Reading an antibody interface on ClpS

The binder covers a mostly helical surface of the ATP-dependent Clp protease adapter protein ClpS from an Acidobacteriota bacterium, where methionines and aromatic rings lie among charged side chains and adjoining loops. Every structure and binding effect described here is a computational prediction, not a measurement.

Target sequence: MVVLLNDDYTTMDFVIRVLETVFQKSPVEAYRVMMHVHVNGRGIAGVYPFEIAETKVDTVATMARDEGFPLKATIEES

Starting antibody Fv: VH: EVQLQQSGAELVKPGASVKLSCTASGFTLTRFIIHWVKQRPEQGLEWIGRIFSIAGRTKYDPKFQGKATITADTSSNSAYLQLSSLTSEDTAVYYCSRSSKFYTMDYWGQGTLVTVSA VL: DIQMTQSPSSLSASLGGKVTITCKASQDIYYLPAWYQHKPGKGPRLLIHYAFLLLPGIPSRFSGSGSGRDYSFSISNLEPEDIATYYCLQSWGSSTFGGGTKLEIK

Co-folded model of the target and the binder:
Amino acid sequence: MVVLLNDDYTTMDFVIRVLETVFQKSPVEAYRVMMHVHVNGRGIAGVYPFEIAETKVDTVATMARDEGFPLKATIEES
Amino acid sequence: EVQLQQSGAELVKPGASVKLSCTASGFTLTRFIIHWVKQRPEQGLEWIGRIFSIAGRTKYDPKFQGKATITADTSSNSAYLQLSSLTSEDTAVYYCSRSSKFYTMDYWGQGTLVTVSA
Amino acid sequence: DIQMTQSPSSLSASLGGKVTITCKASQDIYYLPAWYQHKPGKGPRLLIHYAFLLLPGIPSRFSGSGSGRDYSFSISNLEPEDIATYYCLQSWGSSTFGGGTKLEIK
């Protein structure tokens, strides 16, 4: 599982961008995941083989750093 | 209460520069994204750009690159719009606005009129 | 760069009536648009975000819908306070306003 973590600075539009472009969510799905992350502190962005999950976590980190957001993604066993 | 207070009207000559200010009260400006928006007389709204001060990031509409410079200052809790090489096309009301985590441009300043006249 | 074509540019309607304003994007947009009300002498007011979500305190007679490139905004049971210019906004990457719709009530 790739899990997104909530923070106080990353904007909704950036989280939606990540969910749609990295995790291929539709606009409605992306909004639901983003709200789940906000309400619960964390949320599942997707389930992948470990090597694919690592690539997606690295992509999120790169995108977040490029925009200056502290958004983090982690890998958890499913 | 969240408020954005903008600086007063400006009358400036072609070729000059002007720097407009937008001061936040009720929140720490540098923790939010601040936008600048232009409205020429009898025209619609045009997005100029934004600044996210904590991250040190700015973004501009291509039409305003080279024309506009957006900055912010933590100590005064203010954002600034500098417009260079002024022409009659720059005569407009300029708004600052704030985006929160969830709402894009949810609070706006009152606007600043800039008049470019020989 | 995403263009937003808003129509109509102006309209006139009766009190108690209903109006619908549209915005069409030049390409599919995935961060769904916002709608603003702008009255002279004031900054714009955010009414609807993410195409259909009303902000707190906004009356339910305001509504939005749409998907892909085509988005609509409606006001039902028109009141005199609704005289304003209305704008859509897309914010996928850069931000772009629609051209605006001036609403008059006769």

H: and L: mark heavy- and light-chain residues, numbered sequentially along each chain; unprefixed residues belong to the target. Each variant is built on and compared with the reference, the best design so far.

Problem: What do H:Arg57Asn in CDR-H2 and L:Tyr50Gln in CDR-L2 do together?

Solution: Predicted affinity decreases sharply. In the reference, H:Arg57 hydrogen-bonds to the backbone of Arg65 and Asp66, while L:Tyr50 lies against Met12 and Tyr31. Smaller amides may lack the reach and surface for these roles, but the variant cannot be placed reliably on the target.

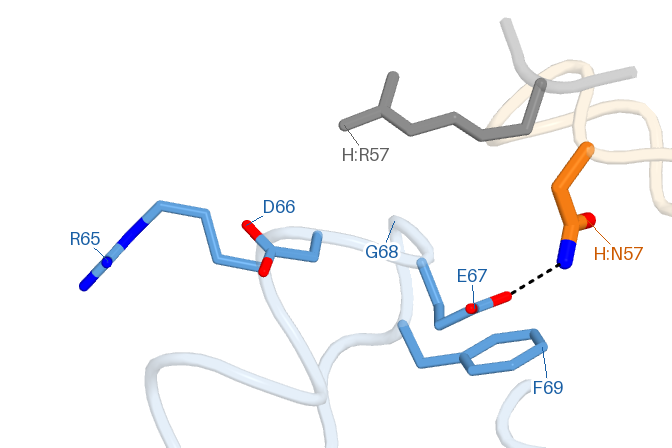
H:Arg57Asn near Arg65, Asp66 and Glu67, with the old side chain gray, the new one orange and target residues blue. Each close-up shows one of several predicted models, with close polar atoms joined by dashes; the text counts only contacts that most of the models share.

Problem: How does H:Thr104Pro in CDR-H3 fare with L:Gly93Tyr in CDR-L3?

Solution: The pair is predicted to be beneficial and enters the reference. The tyrosine rests on Arg17, offering a flat ring where glycine made no lasting contact. Position H:104 stays clear of the target, and H:Lys59 gains a salt bridge to Glu67. Either mutation could contribute.

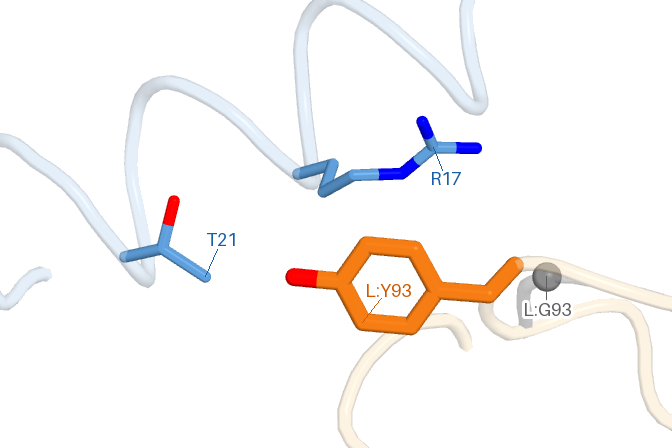
L:Gly93Tyr beside Arg17 and Thr21.

Problem: What follows from H:Ile54Thr and H:Arg57Gly in CDR-H2, L:Tyr30Asn in CDR-L1 and L:Tyr93His?

Solution: The variant is inferior by the score. Threonine only grazes Tyr9, histidine only grazes Arg17, and glycine gives up the arginine's hydrogen bonds, although asparagine still meets Glu20. Shrinking several side chains probably thins the interface.

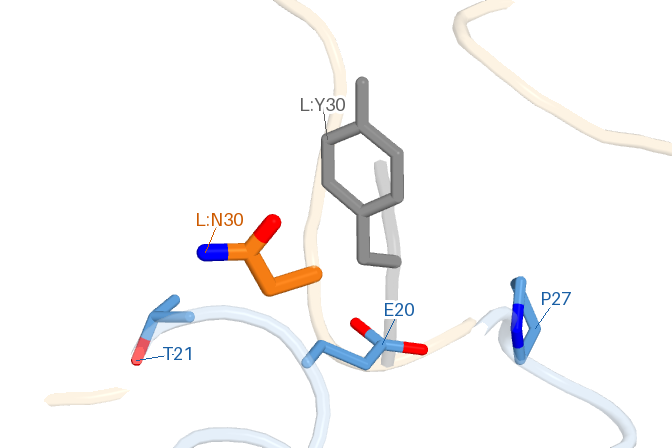
L:Tyr30Asn near Glu20, Thr21 and Pro27.

Problem: What is the effect of H:Ile54Met, L:Tyr30Arg, L:Tyr31Glu and, in CDR-L2, L:Leu53Arg?

Solution: The set is predicted to be deleterious. L:Tyr31 covered Met12, Asp13 and Ile16; glutamate instead brings a negative charge close to Asp13, and L:Tyr50 loses Met12. The other three positions keep their partners, making repulsion and lost packing plausible causes.

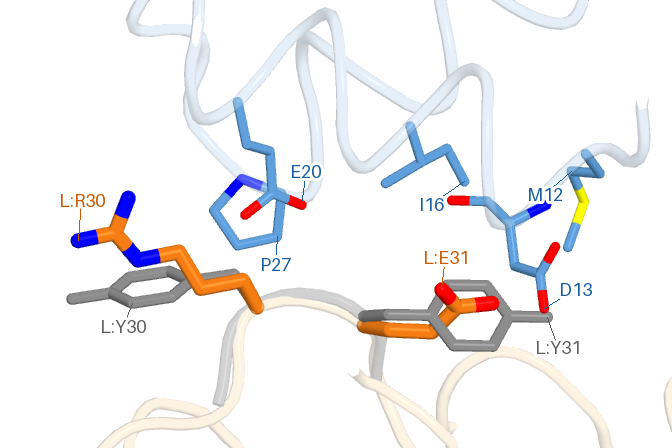
L:Tyr31Glu and L:Tyr30Arg near Asp13, Ile16 and Glu20.

Problem: How do L:Tyr30Ala and L:Tyr50Asp combine with L:Ser91Tyr and L:Tyr93Lys in CDR-L3?

Solution: Predicted affinity decreases steeply. No dependable pose emerges, so the new contacts are unknown. Three interface rings disappear, including L:Tyr50, whose largely nonpolar neighbors Met12, Ile16, Pro27 and Tyr31 would probably suit aspartate poorly.

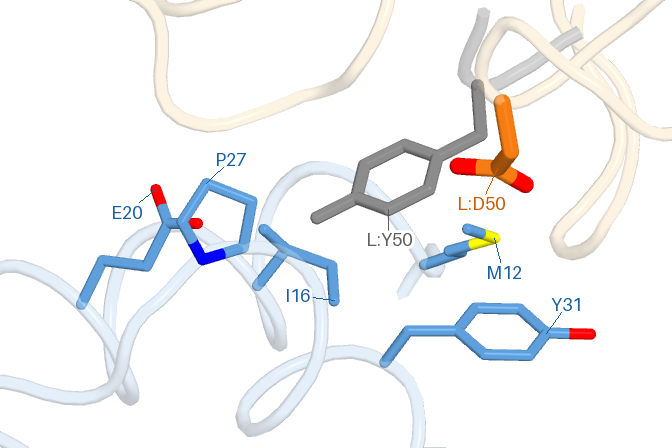
L:Tyr50Asp near Met12, Ile16, Pro27 and Tyr31, with the variant superposed on the earlier pose.

Problem: What happens with H:Ala55Phe in CDR-H2 and L:Tyr30Ser?

Solution: By the score, this variant is inferior. Phenylalanine reaches Tyr9 and Pro70 where alanine touched Gly68, and serine hydrogen-bonds to Glu20, which tyrosine simply leaned against. These reasonable-looking contacts leave the decline unexplained.

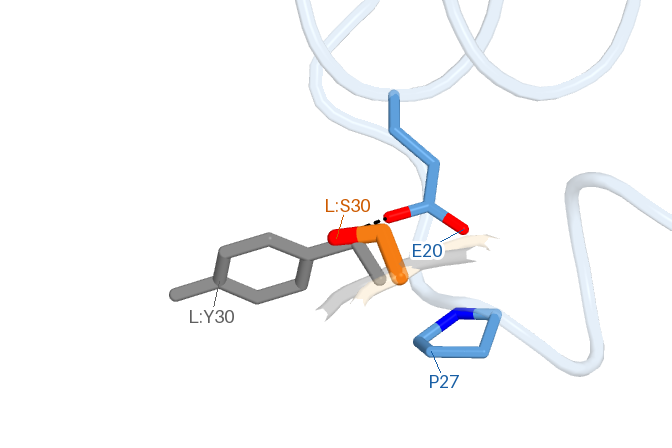
L:Tyr30Ser beside Glu20 and Pro27.

Problem: What if H:Ala55Phe and L:Tyr30Ser come with L:Ser91Thr and L:Ser95Pro in CDR-L3?

Solution: Predicted affinity increases, and all four join the reference. L:Thr91 packs against and hydrogen-bonds to Asp13, which serine hardly reached. L:Pro95 makes no stable contact but may stiffen the loop. H:Phe55 again meets Tyr9 and Pro70, H:Ile33 gains Phe69, and H:Arg57 releases its backbone bonds. Comparison with the previous variant credits the two CDR-L3 mutations jointly for the turnaround.

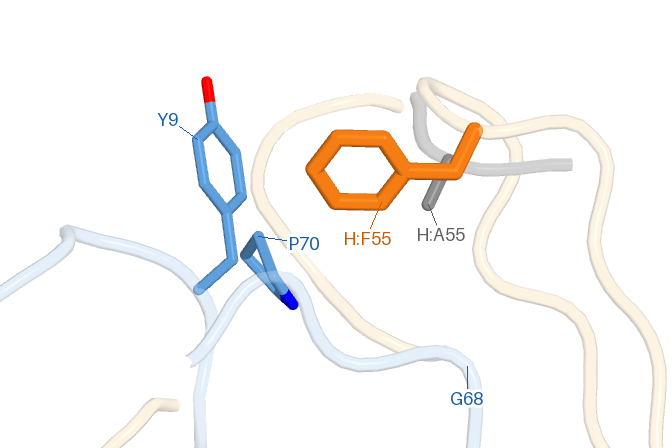
H:Ala55Phe near Tyr9, Gly68 and Pro70, with the old binder superposed on the new pose.

Problem: What results from L:Leu32Gly in CDR-L1 with L:Tyr93Gly?

Solution: The pair is predicted to be strongly deleterious. Leucine's contact with Asp13 and tyrosine's with Arg17 both vanish. L:Tyr31 shifts from Pro27 toward Asp13 and Ile16, and H:Phe102 loses Met35. Two glycines may both remove packing and loosen the loops.

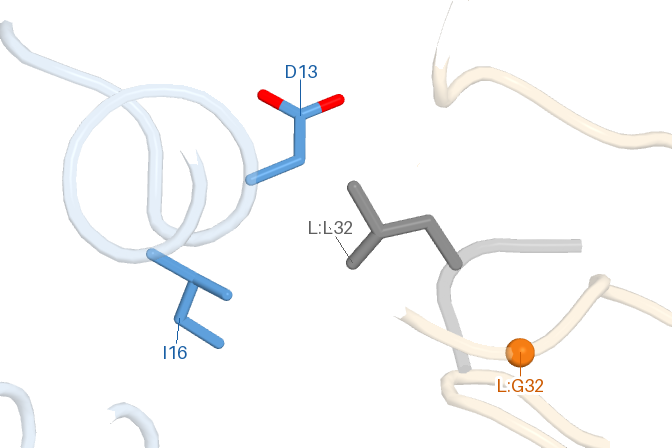
L:Leu32Gly near Asp13 and Ile16.

Problem: How do H:Arg31Leu in CDR-H1 and L:Trp92Ser in CDR-L3 perform?

Solution: Predicted affinity decreases. Position H:31 is marginal before and after. Serine preserves the backbone hydrogen bond to Arg17 but loses tryptophan's coverage of Arg17, Glu20 and Thr21, the likelier cost.

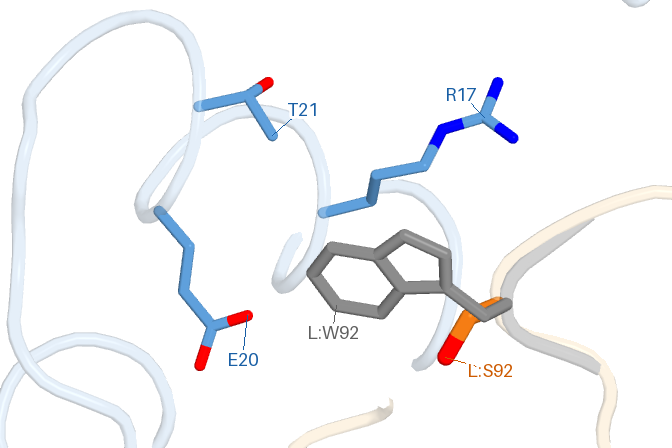
L:Trp92Ser facing Arg17, Glu20 and Thr21.

Problem: What comes of L:Leu32Glu with the framework mutation L:His49Pro?

Solution: The variant is far inferior by the score. Glutamate abandons leucine's contact with Asp13, unsurprisingly for two acids, and proline drops histidine's faint contact with Met12. L:Tyr50 loses Ile16 and Tyr31, perhaps because proline distorts the adjacent backbone.

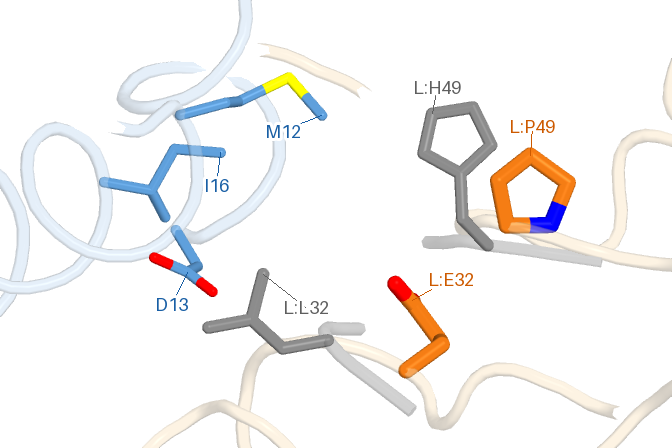
L:Leu32Glu and L:His49Pro near Met12, Asp13 and Ile16.

Problem: What do H:Arg50Ser in CDR-H2 and L:Trp92Phe do?

Solution: They are predicted to be neutral, so the reference stands. Serine forfeits the salt bridge and hydrogen bond to Glu67, while phenylalanine retains Arg17 but not Glu20 or Thr21. The contacts do not explain this tolerance, though H:Lys59 remains available to pair with Glu67.

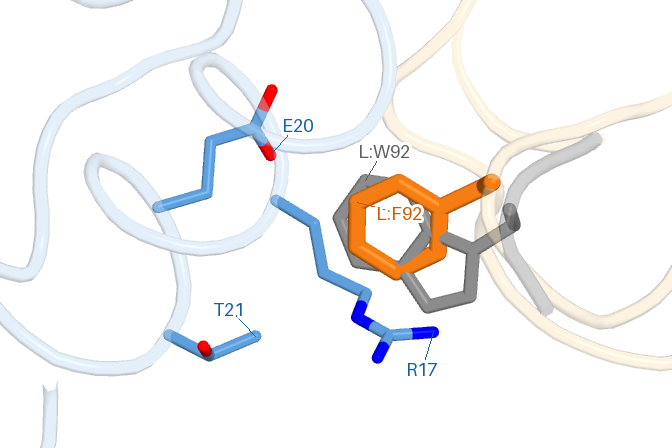
L:Trp92Phe beside Arg17, Glu20 and Thr21.

Problem: How does H:Phe55Ile fare with L:Thr91His?

Solution: Predicted affinity decreases greatly. Isoleucine contacts Gly68 and Phe69 instead of Tyr9 and Pro70. Histidine keeps the hydrogen bond to Asp13, but H:Lys101 loses His38 and H:Arg50 loses its backbone bond to Glu67. The altered shapes may shift the whole fit.

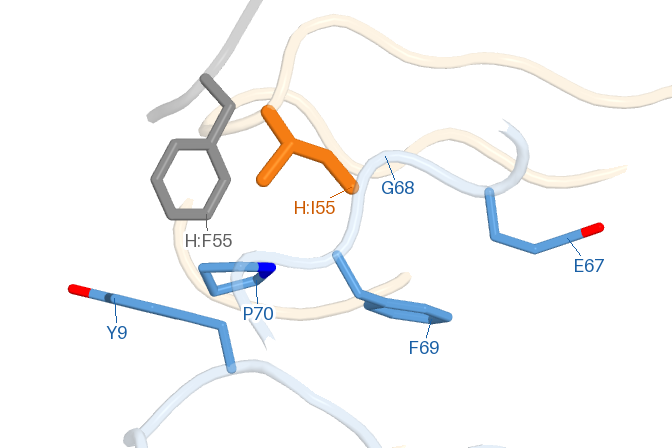
H:Phe55Ile among Tyr9, Gly68, Phe69 and Pro70.

Problem: What is the effect of H:Lys59Ser in CDR-H2 with L:Leu32Lys?

Solution: This combination is predicted to be severely deleterious, and its pose is too uncertain to interpret. Serine cannot reproduce the salt bridge to Glu67. Lysine might seem a good partner for Asp13, yet every replacement of L:Leu32 so far accompanies a large decline, always alongside another mutation.

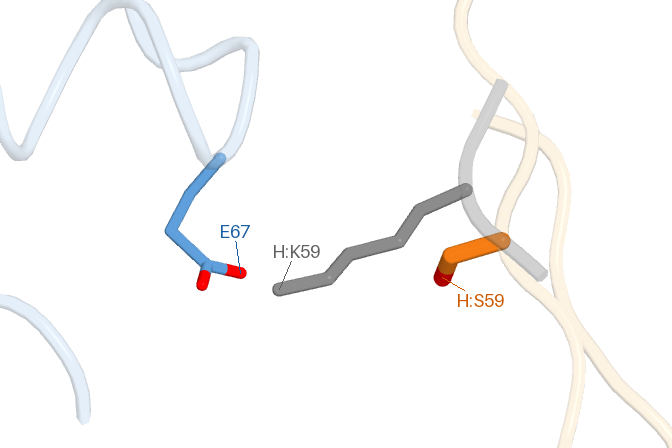
H:Lys59Ser near Glu67.

Problem: What happens when H:Phe52Leu in CDR-H2 accompanies L:Trp92Phe?

Solution: The variant is superior by the score and becomes the reference. H:Leu52 keeps Tyr9 but relinquishes Phe69. L:Phe92 retains tryptophan's partners and adds Ile16, which L:Leu32 also gains as L:Tyr50 lets go of it and Met12. Smaller side chains may allow a closer fit, although L:Trp92Phe brought no net gain with H:Arg50Ser.

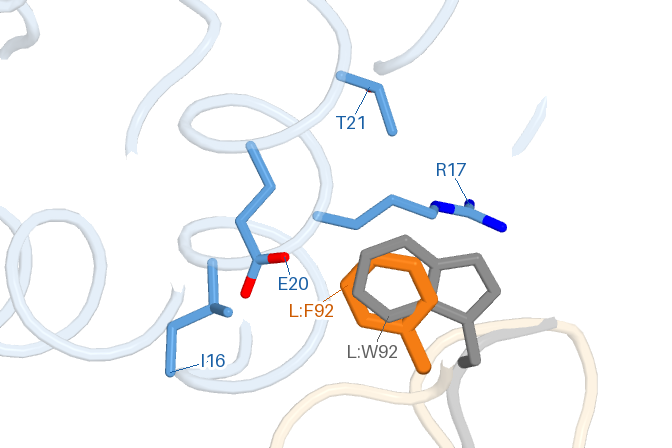
L:Trp92Phe against Ile16, Arg17, Glu20 and Thr21.

Problem: What follows from L:Pro33Leu in CDR-L1 with L:Phe92Trp?

Solution: The predicted effect is neutral, and neither mutation is kept. Position L:33 remains out of contact. Tryptophan loses Ile16 while L:Tyr50 recovers Met12, possibly an even trade. Either ring appears acceptable at L:92.

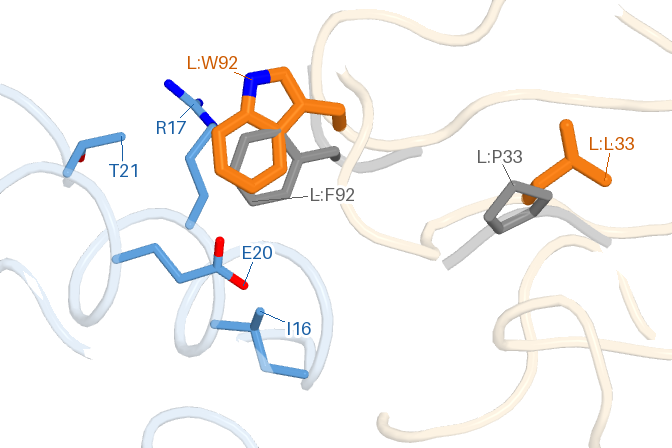
L:Phe92Trp and L:Pro33Leu with Ile16, Arg17, Glu20 and Thr21.

Problem: How do L:Phe92Glu and L:Tyr93Trp perform together?

Solution: Predicted affinity decreases drastically. Tryptophan keeps Arg17 and adds Thr21, but glutamate surrenders the ring's packing and approaches the like-charged Glu20. H:Phe102 also loses Met34 and Met35, suggesting that a local mismatch spreads across the interface.

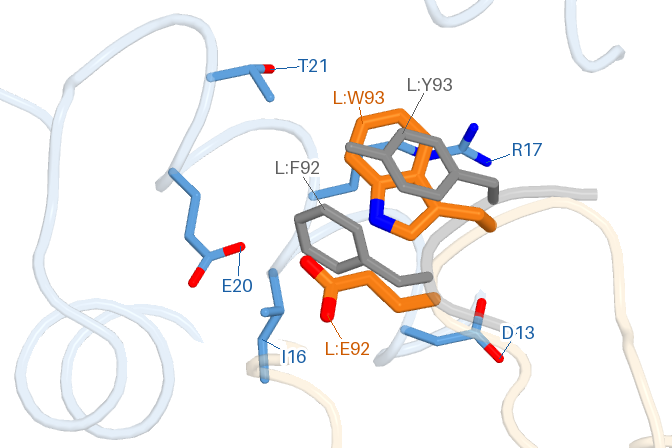
L:Phe92Glu and L:Tyr93Trp near Ile16, Arg17, Glu20 and Thr21.

The best design is the variant that introduced H:Phe52Leu and L:Trp92Phe. It also carries H:Ala55Phe, H:Thr104Pro, L:Tyr30Ser, L:Ser91Thr, L:Gly93Tyr and L:Ser95Pro. It is far superior to the start by the score, and its interface is confidently modelled.

Final design: VH: EVQLQQSGAELVKPGASVKLSCTASGFTLTRFIIHWVKQRPEQGLEWIGRILSIFGRTKYDPKFQGKATITADTSSNSAYLQLSSLTSEDTAVYYCSRSSKFYPMDYWGQGTLVTVSA VL: DIQMTQSPSSLSASLGGKVTITCKASQDISYLPAWYQHKPGKGPRLLIHYAFLLLPGIPSRFSGSGSGRDYSFSISNLEPEDIATYYCLQTFYSPTFGGGTKLEIK

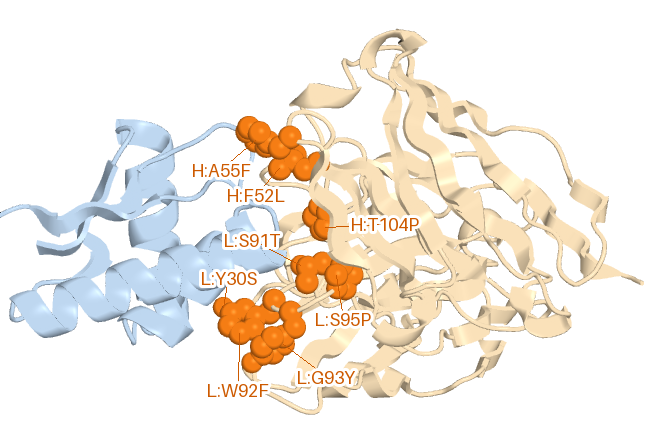
The final complex, with the target pale blue, the binder pale orange and side chains differing from the start as orange spheres.

The predictions favor aromatic rings at L:92 and L:93 over the helix bearing Arg17, leucine at L:32 against Asp13 and Ile16, and a small hydrogen-bond donor, threonine, at L:91. They favor keeping L:Tyr31 and L:Tyr50 near Pro27 and Tyr31, nonpolar side chains at H:52, H:54 and H:55 around Tyr9, and a positive charge facing Glu67. H:Lys101, bonded to Asn6, Asp7 and His38, and H:Phe102, set among Met12, Met34 and Met35, appear central but are never mutated. The predictions disfavor acids near Asp13 or Glu20 and trading packed side chains for glycine or small polar residues. Because every variant combines mutations, these preferences for individual positions remain inferences.